Interviewer: The target is a DNA-binding protein from Alphaproteobacteria, perhaps one domain of it: MTRSEKAKQVRARLRAAGVQIKEVALELGVESSLVYGVLSGRLKGARGDSRRVAVRLGLVEERPLAERMSEALGRA
The starting binder is a nanobody, numbered sequentially along the chain: QVQLQESGGGLVQAGGSLRLSCAASGSLGLILSMGWYRQAPGKQRELVAAIRLGGSTEYANSVKGRFTISRDNAANTVYLQMNSLKPEDTAVYYCNVYRLGVGSGDGNYWGQGTQVTVSS

This is the structural model for those sequences.
Amino acid sequence: MTRSEKAKQVRARLRAAGVQIKEVALELGVESSLVYGVLSGRLKGARGDSRRVAVRLGLVEERPLAERMSEALGRA
Amino acid sequence: QVQLQESGGGLVQAGGSLRLSCAASGSLGLILSMGWYRQAPGKQRELVAAIRLGGSTEYANSVKGRFTISRDNAANTVYLQMNSLKPEDTAVYYCNVYRLGVGSGDGNYWGQGTQVTVSS
Repeated sequence: MTRSEKAKQVRARLRAAGVQIKEVALELGVESSLVYGVLSGRLKGARGDSRRVAVRLGLVEERPLAERMSEALGRA
Repeated sequence: QVQLQESGGGLVQAGGSLRLSCAASGSLGLILSMGWYRQAPGKQRELVAAIRLGGSTEYANSVKGRFTISRDNAANTVYLQMNSLKPEDTAVYYCNVYRLGVGSGDGNYWGQGTQVTVSS
């Protein structure tokens, strides 16, 4: 599934549950604009709060820390 | 992905009370709603109570004023307090979780069910 296809499914599930973006933002402790940005793809979710939101929405996979560190070191 | 553990069912006399619990674990993502359905022999599974992410609740008309749903977000656990129980409440009670996320499923996860039997 592409990121865009995943985002479409996420929006569909929010609609089916009657859950608004502001409620998601409140639950995650972020501003609504961050959630909108992650869903639209404007924010890629590489790190920080945008990554936490992207993972919680199911748009990116949560990888073990050791795996992420290995990738970072390999690029250095 | 999601594992649901139900508890609290059993046999109780009419007028009595039971408290059901359902703890969710595993790859939870964001849980959009948690709730309880029930199915009596020869009947379709029906909604009993649900609580949404924002805290709003929904109840079947037959249980309003007697049953109370609540959620502990930190423990990812939903509870159903069942008071003034009637023989008509006898059923298997199923925990349901609807989670946000992507994949092949429909986003719903179901417990194995717990029997509630109300004797007269």
Where does the nanobody sit?

Designer: Its three binding loops, CDR1 to CDR3, face a patch of helices and connecting loops. Greasy target residues (Val10, Leu14, Ala17, Val24, Val55, Leu57) lie among charged ones: Lys6, Arg13 and Arg56 are positive, Glu23 and Glu27 negative. Both the structures and the outcomes here are computed, scored at the predicted interface, and not measured; whether any of these designs binds is unknown.

Interviewer: The first mutant carries Arg52→Lys in CDR2, with Gly101→Leu and Val102→Ile in CDR3. What do the old residues do?

Designer: Arg52's side chain hydrogen-bonds to the backbone of target Ala17, Gly101's backbone bonds to Arg13, and Val102 rests against Lys6 and Gln9. The mutant outperforms the start in silico and becomes the parent. Lys52 now only grazes Ala17 and Leu101 keeps the backbone bond, while Ile102 also reaches Val10 and Gly58. Ile102's extra greasy bulk may help, but the three mutations arrive together.

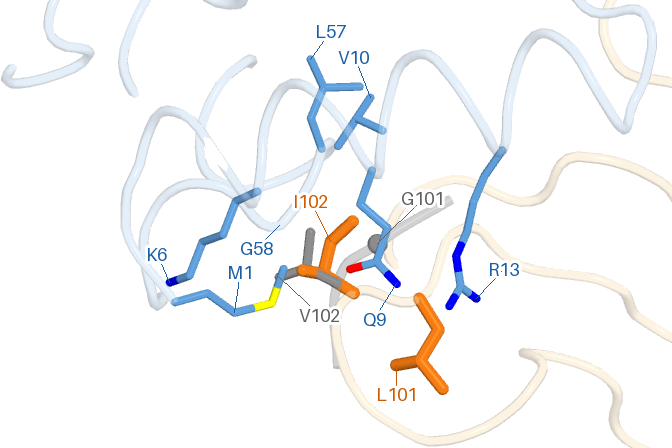
Val102→Ile and Gly101→Leu near target Lys6, Gln9, Val10, Arg13 and Gly58, with the old side chains gray, the new ones orange and the target's residues blue. Each close-up shows one of several predicted models, with close polar atoms joined by dashes; the discussion ignores those that don't recur across predictions.

Interviewer: Next come Leu100→Ile and Gly103→Leu, both in CDR3.

Designer: In the parent, Leu100 nestles against target Val10, Arg13 and Leu57, and Gly103's backbone bonds to Gln9 and Arg13. The mutant ranks far lower, so the parent stays. Leu103 gains contact with Lys6, Gln9 and Val10, but Ile100 holds nothing steadily. Perhaps isoleucine, equally greasy but branched differently, fits this spot poorly.

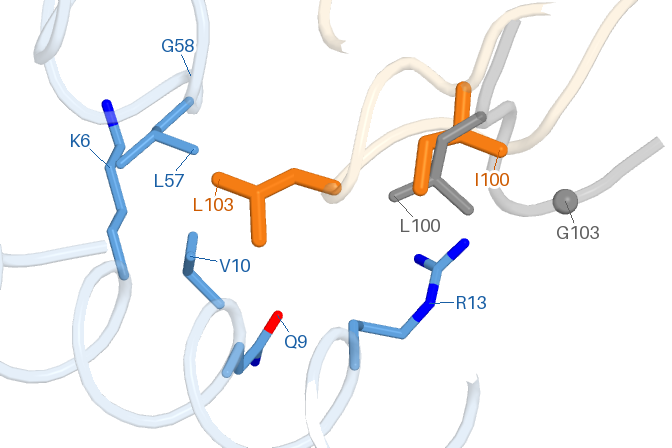
Leu100→Ile and Gly103→Leu near target Val10, Arg13 and Leu57, with the parent laid onto the mutant's pose.

Interviewer: What about Leu32→His in CDR1, with Leu100→Thr and Asp106→Gly in CDR3?

Designer: Leu32 touches target Ala17, Leu100 sits on Val10, Arg13 and Leu57, and Asp106 has no steady contact. This mutant falls far behind in the prediction, and the parent is kept. Its pose is too uncertain for new contacts to be read. One plausible reason is that histidine and threonine put polar groups where leucines met a largely greasy surface.

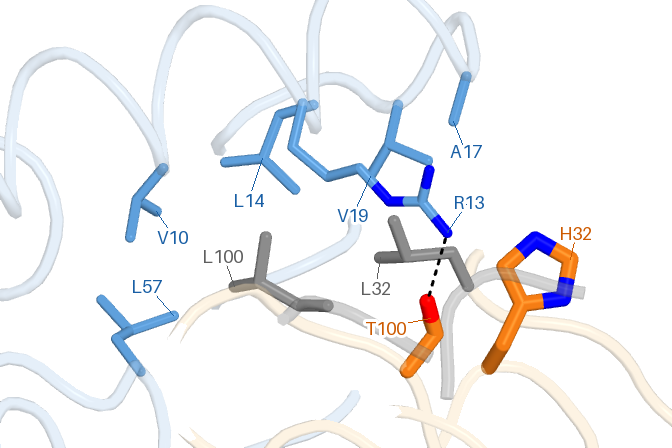
Leu32→His and Leu100→Thr near target Val10, Arg13, Leu14, Ala17 and Leu57.

Interviewer: Then Gly54→Ala in CDR2 is paired with Ile102→Lys in CDR3.

Designer: Gly54 just brushes target Glu23, whereas Ile102 covers Lys6, Gln9, Val10 and Gly58. By the score the mutant is inferior, and the parent stands. Ala54 makes a fuller contact with Glu23, but Lys102 has no steady partner, and the backbone bonds from Leu101 and Gly103 to Arg13 disappear. A positive charge near Lys6 and Arg13 is probably unwelcome.

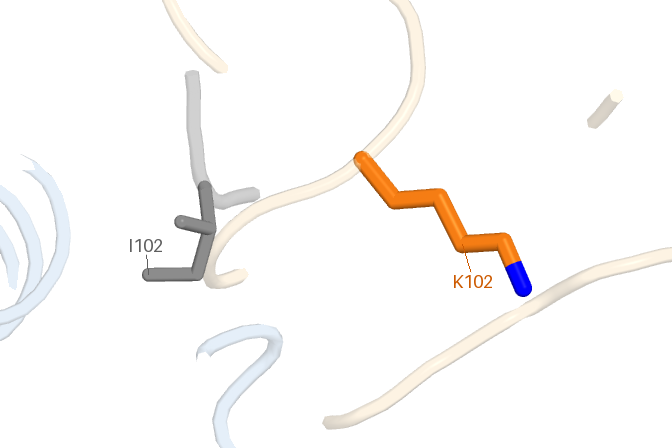
Ile102→Lys, with the parent laid onto the mutant's pose; no target residue is close enough to be drawn.

Interviewer: Consider Leu30→Gly and Leu32→Val in CDR1, plus Gly54→Pro in CDR2.

Designer: Leu30 leans on target Val24, Leu32 on Ala17, and Gly54 grazes Glu23. The mutant underperforms heavily in silico, leaving the parent unchanged. No reliable pose emerges, so its contacts say little. Glycine has no side chain to replace Leu30's greasy contact, which may contribute, though the three effects can't be separated.

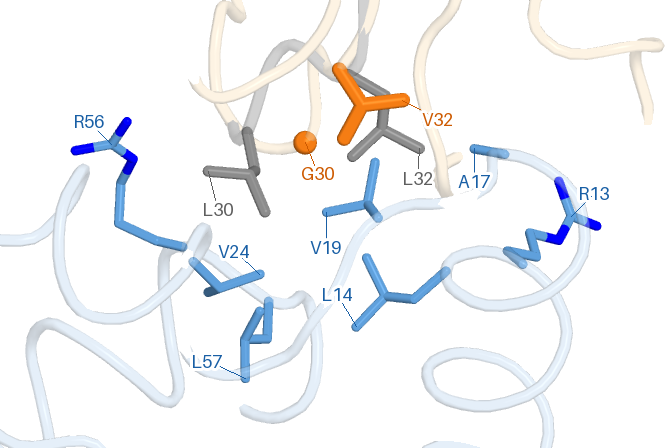
Leu30→Gly and Leu32→Val near target Leu14, Ala17, Val24 and Arg56, with the mutant laid onto the parent's pose.

Interviewer: Now Leu53→Ile in CDR2 and Arg99→Thr in CDR3.

Designer: Leu53 lies against target Val19, Val24 and Glu27; Arg99 has no steady contact. This mutant comes out ahead in the prediction and is the new parent. Ile53 keeps Val19 and Glu27, Thr99's backbone now bonds to Arg13, and Leu32 regains Arg13 and Leu14. Removing Arg99's positive charge near Arg13 may ease repulsion, but neither mutation is tested alone.

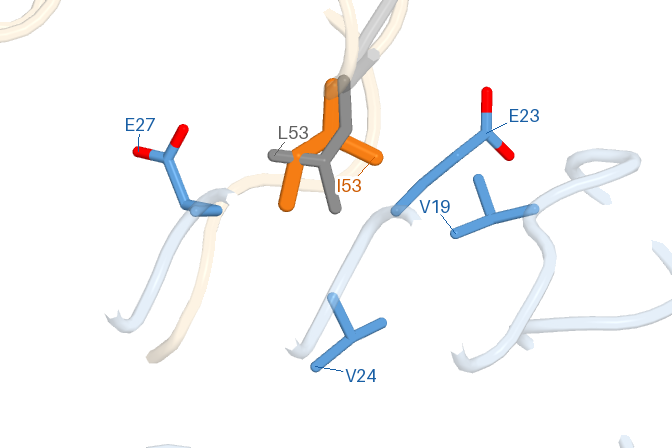
Leu53→Ile near target Val19, Glu23, Val24 and Glu27.

Interviewer: On that parent, Lys52→Asn in CDR2 joins Asp106→Tyr in CDR3.

Designer: Lys52's side chain hydrogen-bonds to the backbone of target Gly18, and Asp106 barely meets Arg13. The mutant ranks far lower and is not carried forward. Asn52 has no steady contact, Tyr106 only skims Arg13, Ala16 and Ala17, and Leu32 loses Arg13 and Leu14. Asparagine is shorter than lysine, so it may simply not reach.

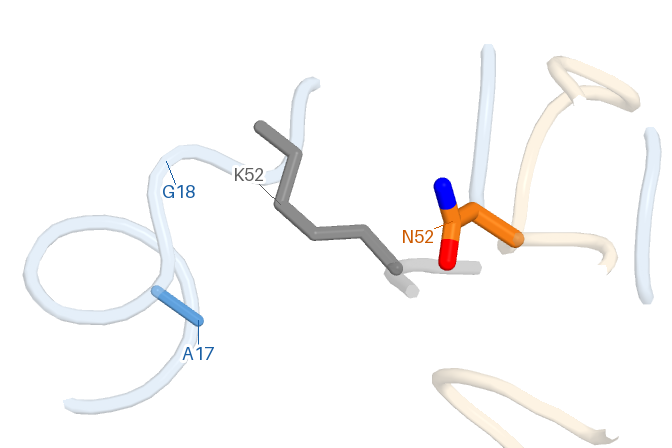
Lys52→Asn near target Ala17 and Gly18.

Interviewer: And Leu32→Ile in CDR1 with Ile53→Tyr in CDR2?

Designer: Leu32 fills in against target Arg13, Leu14 and Ala17, while Ile53 covers Val19 and Glu27. The pair is far inferior by the score, so the parent remains. The predicted pose is not dependable enough to show new contacts. Tyrosine is bulkier and more polar than isoleucine, which might not suit the spot by Val19.

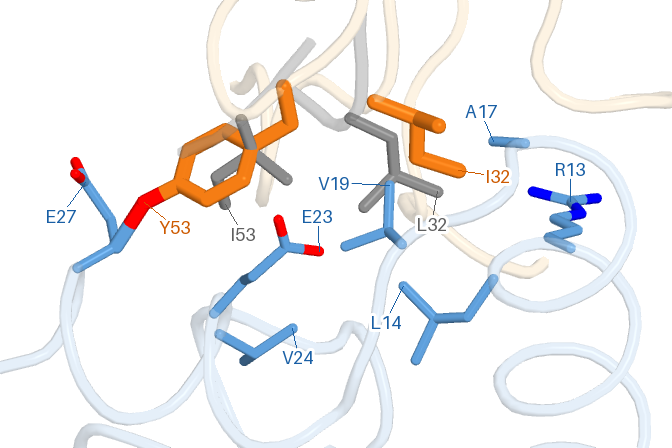
Leu32→Ile and Ile53→Tyr near target Arg13, Leu14, Ala17, Val19 and Glu27.

Interviewer: Leu32→Ile returns, this time with Leu100→Phe in CDR3.

Designer: Leu32 has those same three neighbors, and Leu100 touches target Val10, Arg13 and Leu57. Again the mutant drops far behind in the prediction, and the parent holds. The nanobody shifts on the target: Ile32 loses steady contact and Phe100 keeps only Arg13. Phenylalanine's larger ring may not fit where leucine did.

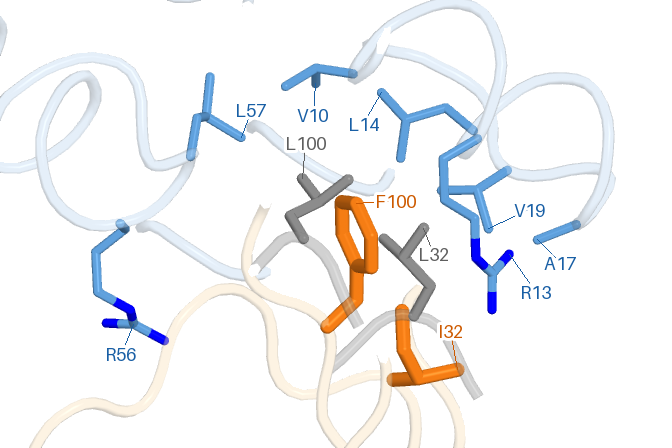
Leu32→Ile and Leu100→Phe near target Val10, Arg13, Leu14, Ala17 and Leu57.

Interviewer: The next mutant has Gly29→Val in CDR1 and Ile53→Val in CDR2.

Designer: Gly29 lightly touches target Arg56; Ile53 rests on Val19 and Glu27. The mutant scores level with the parent, which is retained. Val29 brushes Val55, Arg56 and Gly58, and Val53 keeps both old contacts while adding Glu23. Valine is nearly as large and just as greasy as isoleucine, which fits the small effect.

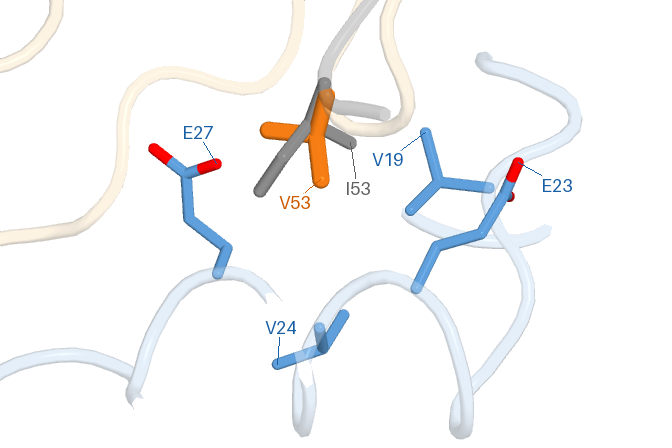
Ile53→Val near target Val19, Glu23, Val24 and Glu27.

Interviewer: Three CDR3 mutations follow: Thr99→Val, Ile102→Thr and Asp106→Glu.

Designer: Thr99's backbone bonds to target Arg13, Ile102 covers Lys6, Gln9, Val10, Arg13 and Gly58, and Asp106 grazes Arg13. In silico the mutant underperforms by a wide margin; the parent stays. Glu106 gains a backbone bond to Arg13, but Val99 loses its own and Thr102 keeps only Lys6. Threonine's smaller, more polar side chain likely covers this surface less well.

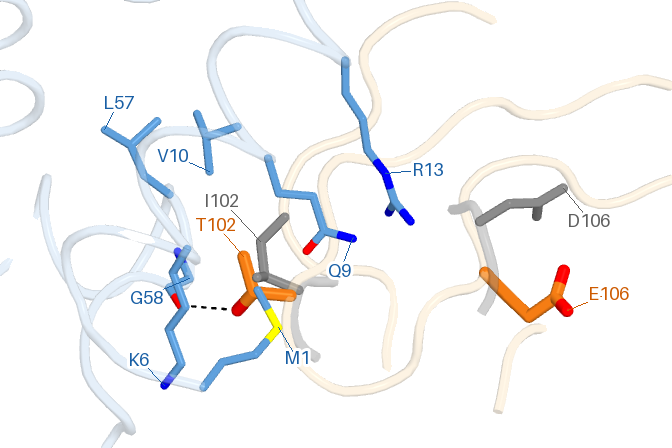
Ile102→Thr and Asp106→Glu near target Lys6, Gln9, Val10, Arg13 and Gly58.

Interviewer: What of Ile53→Asn in CDR2, with Thr99→Trp and Ile102→Phe in CDR3?

Designer: The parent has Ile53 on target Val19 and Glu27, Thr99's backbone bond to Arg13, and Ile102's broad contact from Lys6 to Gly58. This mutant ranks far below it and is set aside. With no trustworthy pose, the new contacts are unknown. Two large aromatic rings may crowd CDR3, though Asn53 could also contribute.

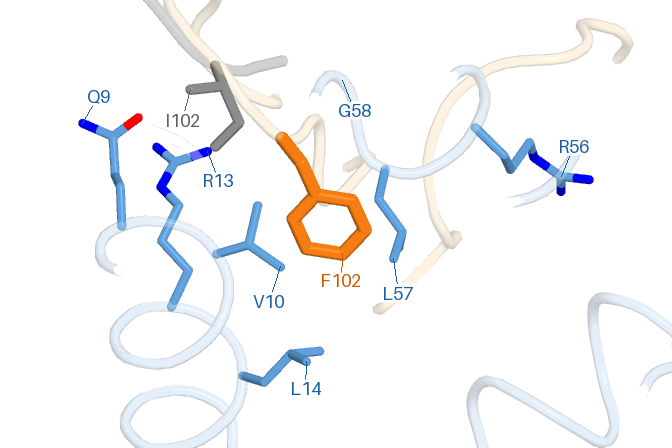
Ile102→Phe near target Gln9, Val10, Arg13, Leu57 and Gly58.

Interviewer: Two CDR1 mutations now: Gly29→Ser and Ser33→Thr.

Designer: Gly29 only skims target Arg56, and Ser33 has no steady contact. The mutant is superior by the score and becomes the parent. Ser29 lightly meets Val55, Arg56 and Gly58, and Thr33 brushes Ala17. Nearby, the nanobody's Leu28, Leu30 and Leu32 gain contact with target Val55, Leu28 and Val19 respectively. Those greasy contacts may matter more than the light new touches, but the credit can't be divided.

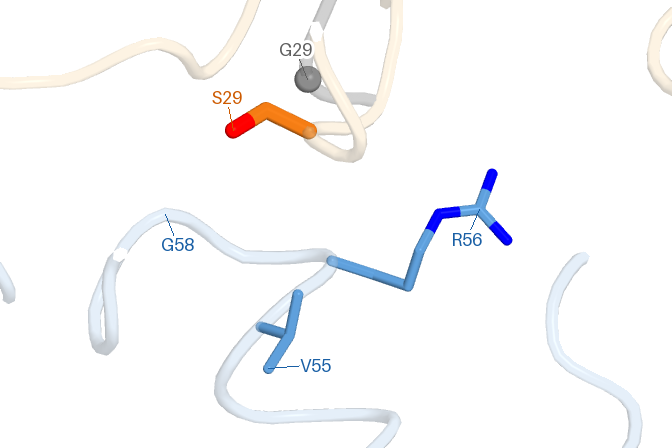
Gly29→Ser near target Val55, Arg56 and Gly58.

Interviewer: With that parent, Leu30→Tyr in CDR1 meets Asp106→Glu in CDR3.

Designer: Leu30 sits against target Leu28 and Arg56 and shares a backbone hydrogen bond with Arg56; Asp106 barely reaches Arg13. The mutant ranks far lower, so the parent continues. Yet Tyr30 touches more of the target, adding Glu27 and Leu57, and Lys52 forms a salt bridge with Glu23. The contacts don't explain the size of this drop.

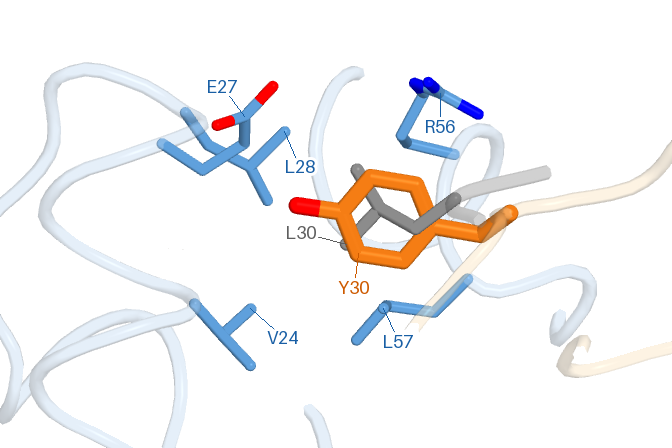
Leu30→Tyr near target Glu27, Leu28, Arg56 and Leu57.

Interviewer: Then Lys52→Thr in CDR2, with Ile102→Tyr and Asp106→Tyr in CDR3.

Designer: Lys52's side chain bonds to the backbone of target Ala17 and Gly18, Ile102 spans Lys6 to Gly58, and Asp106 grazes Arg13. The mutant comes out behind in the prediction, and the parent is kept. The binder shifts: Thr52 bonds to Glu23, Tyr102 moves to Val55 and Arg56, and Tyr106 rests on Gln9 and Arg13. Tyrosine's size and polarity may keep it from taking isoleucine's place.

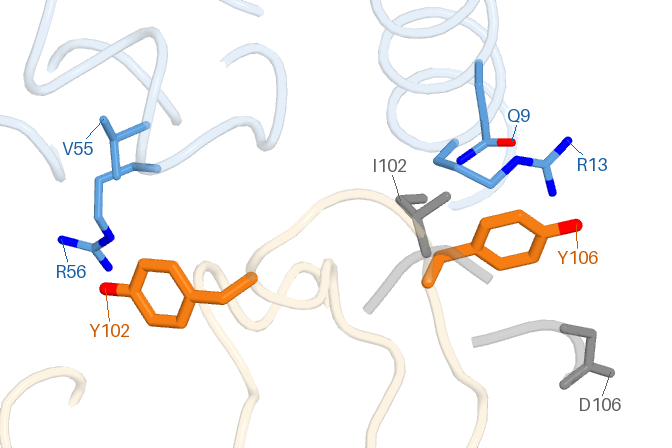
Ile102→Tyr and Asp106→Tyr near target Gln9, Arg13, Val55 and Arg56, with the parent laid onto the mutant's pose.

Interviewer: And Ile53→Leu in CDR2 with Leu101→Asp in CDR3?

Designer: Ile53 covers target Val19 and Glu27, while Leu101's backbone bonds to Arg13. The score barely separates mutant and parent, so the parent is retained. Leu53 adds Val24, and Asp101 preserves the backbone bond. Since that bond doesn't use the side chain, position 101 may tolerate quite different residues.

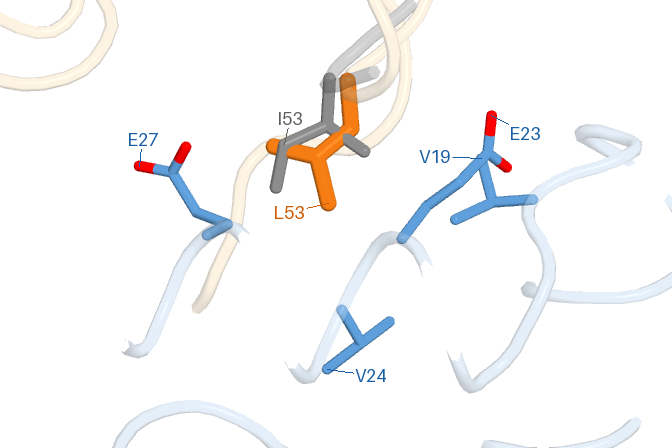
Ile53→Leu near target Val19, Glu23, Val24 and Glu27.

Interviewer: Which design ranks highest overall?

Designer: The mutant that introduced Ser29 and Thr33, which also carries Lys52, Ile53, Thr99, Leu101 and Ile102. It ranks far above the start, with a confidently predicted interface: QVQLQESGGGLVQAGGSLRLSCAASGSLSLILTMGWYRQAPGKQRELVAAIKIGGSTEYANSVKGRFTISRDNAANTVYLQMNSLKPEDTAVYYCNVYTLLIGSGDGNYWGQGTQVTVSS

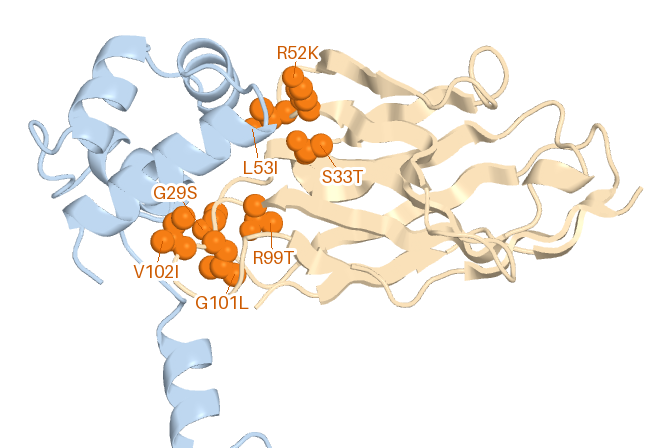
The whole final complex, with the target pale blue, the nanobody pale orange and the side chains that differ from the start shown as orange spheres.

Interviewer: So what does this target want from a binder?

Designer: The predictions favor greasy side chains of the right shape. Leucine is favored at 32 and 100, against the Arg13, Leu14 and Ala17 region and against Val10, Arg13 and Leu57; every replacement tried there ranks far lower, though always alongside other mutations. Position 102 favors isoleucine over lysine, threonine, phenylalanine or tyrosine, with the same caveat. Position 53 is more forgiving: leucine, isoleucine and valine all serve, while mutants with tyrosine or asparagine fall far behind.

Leucine also looks best at 30, and lysine at 52, where its side chain can reach the backbone of Ala17 and Gly18. Around Arg13, backbone hydrogen bonds from CDR3 recur, and position 101 seems free to vary as long as its bond survives. What to avoid is added positive charge near Lys6 and Arg13, polar replacements at the greasy contacts, and bulky aromatics at 100 or 102. More contacts alone don't guarantee a better rank, as Tyr30 shows.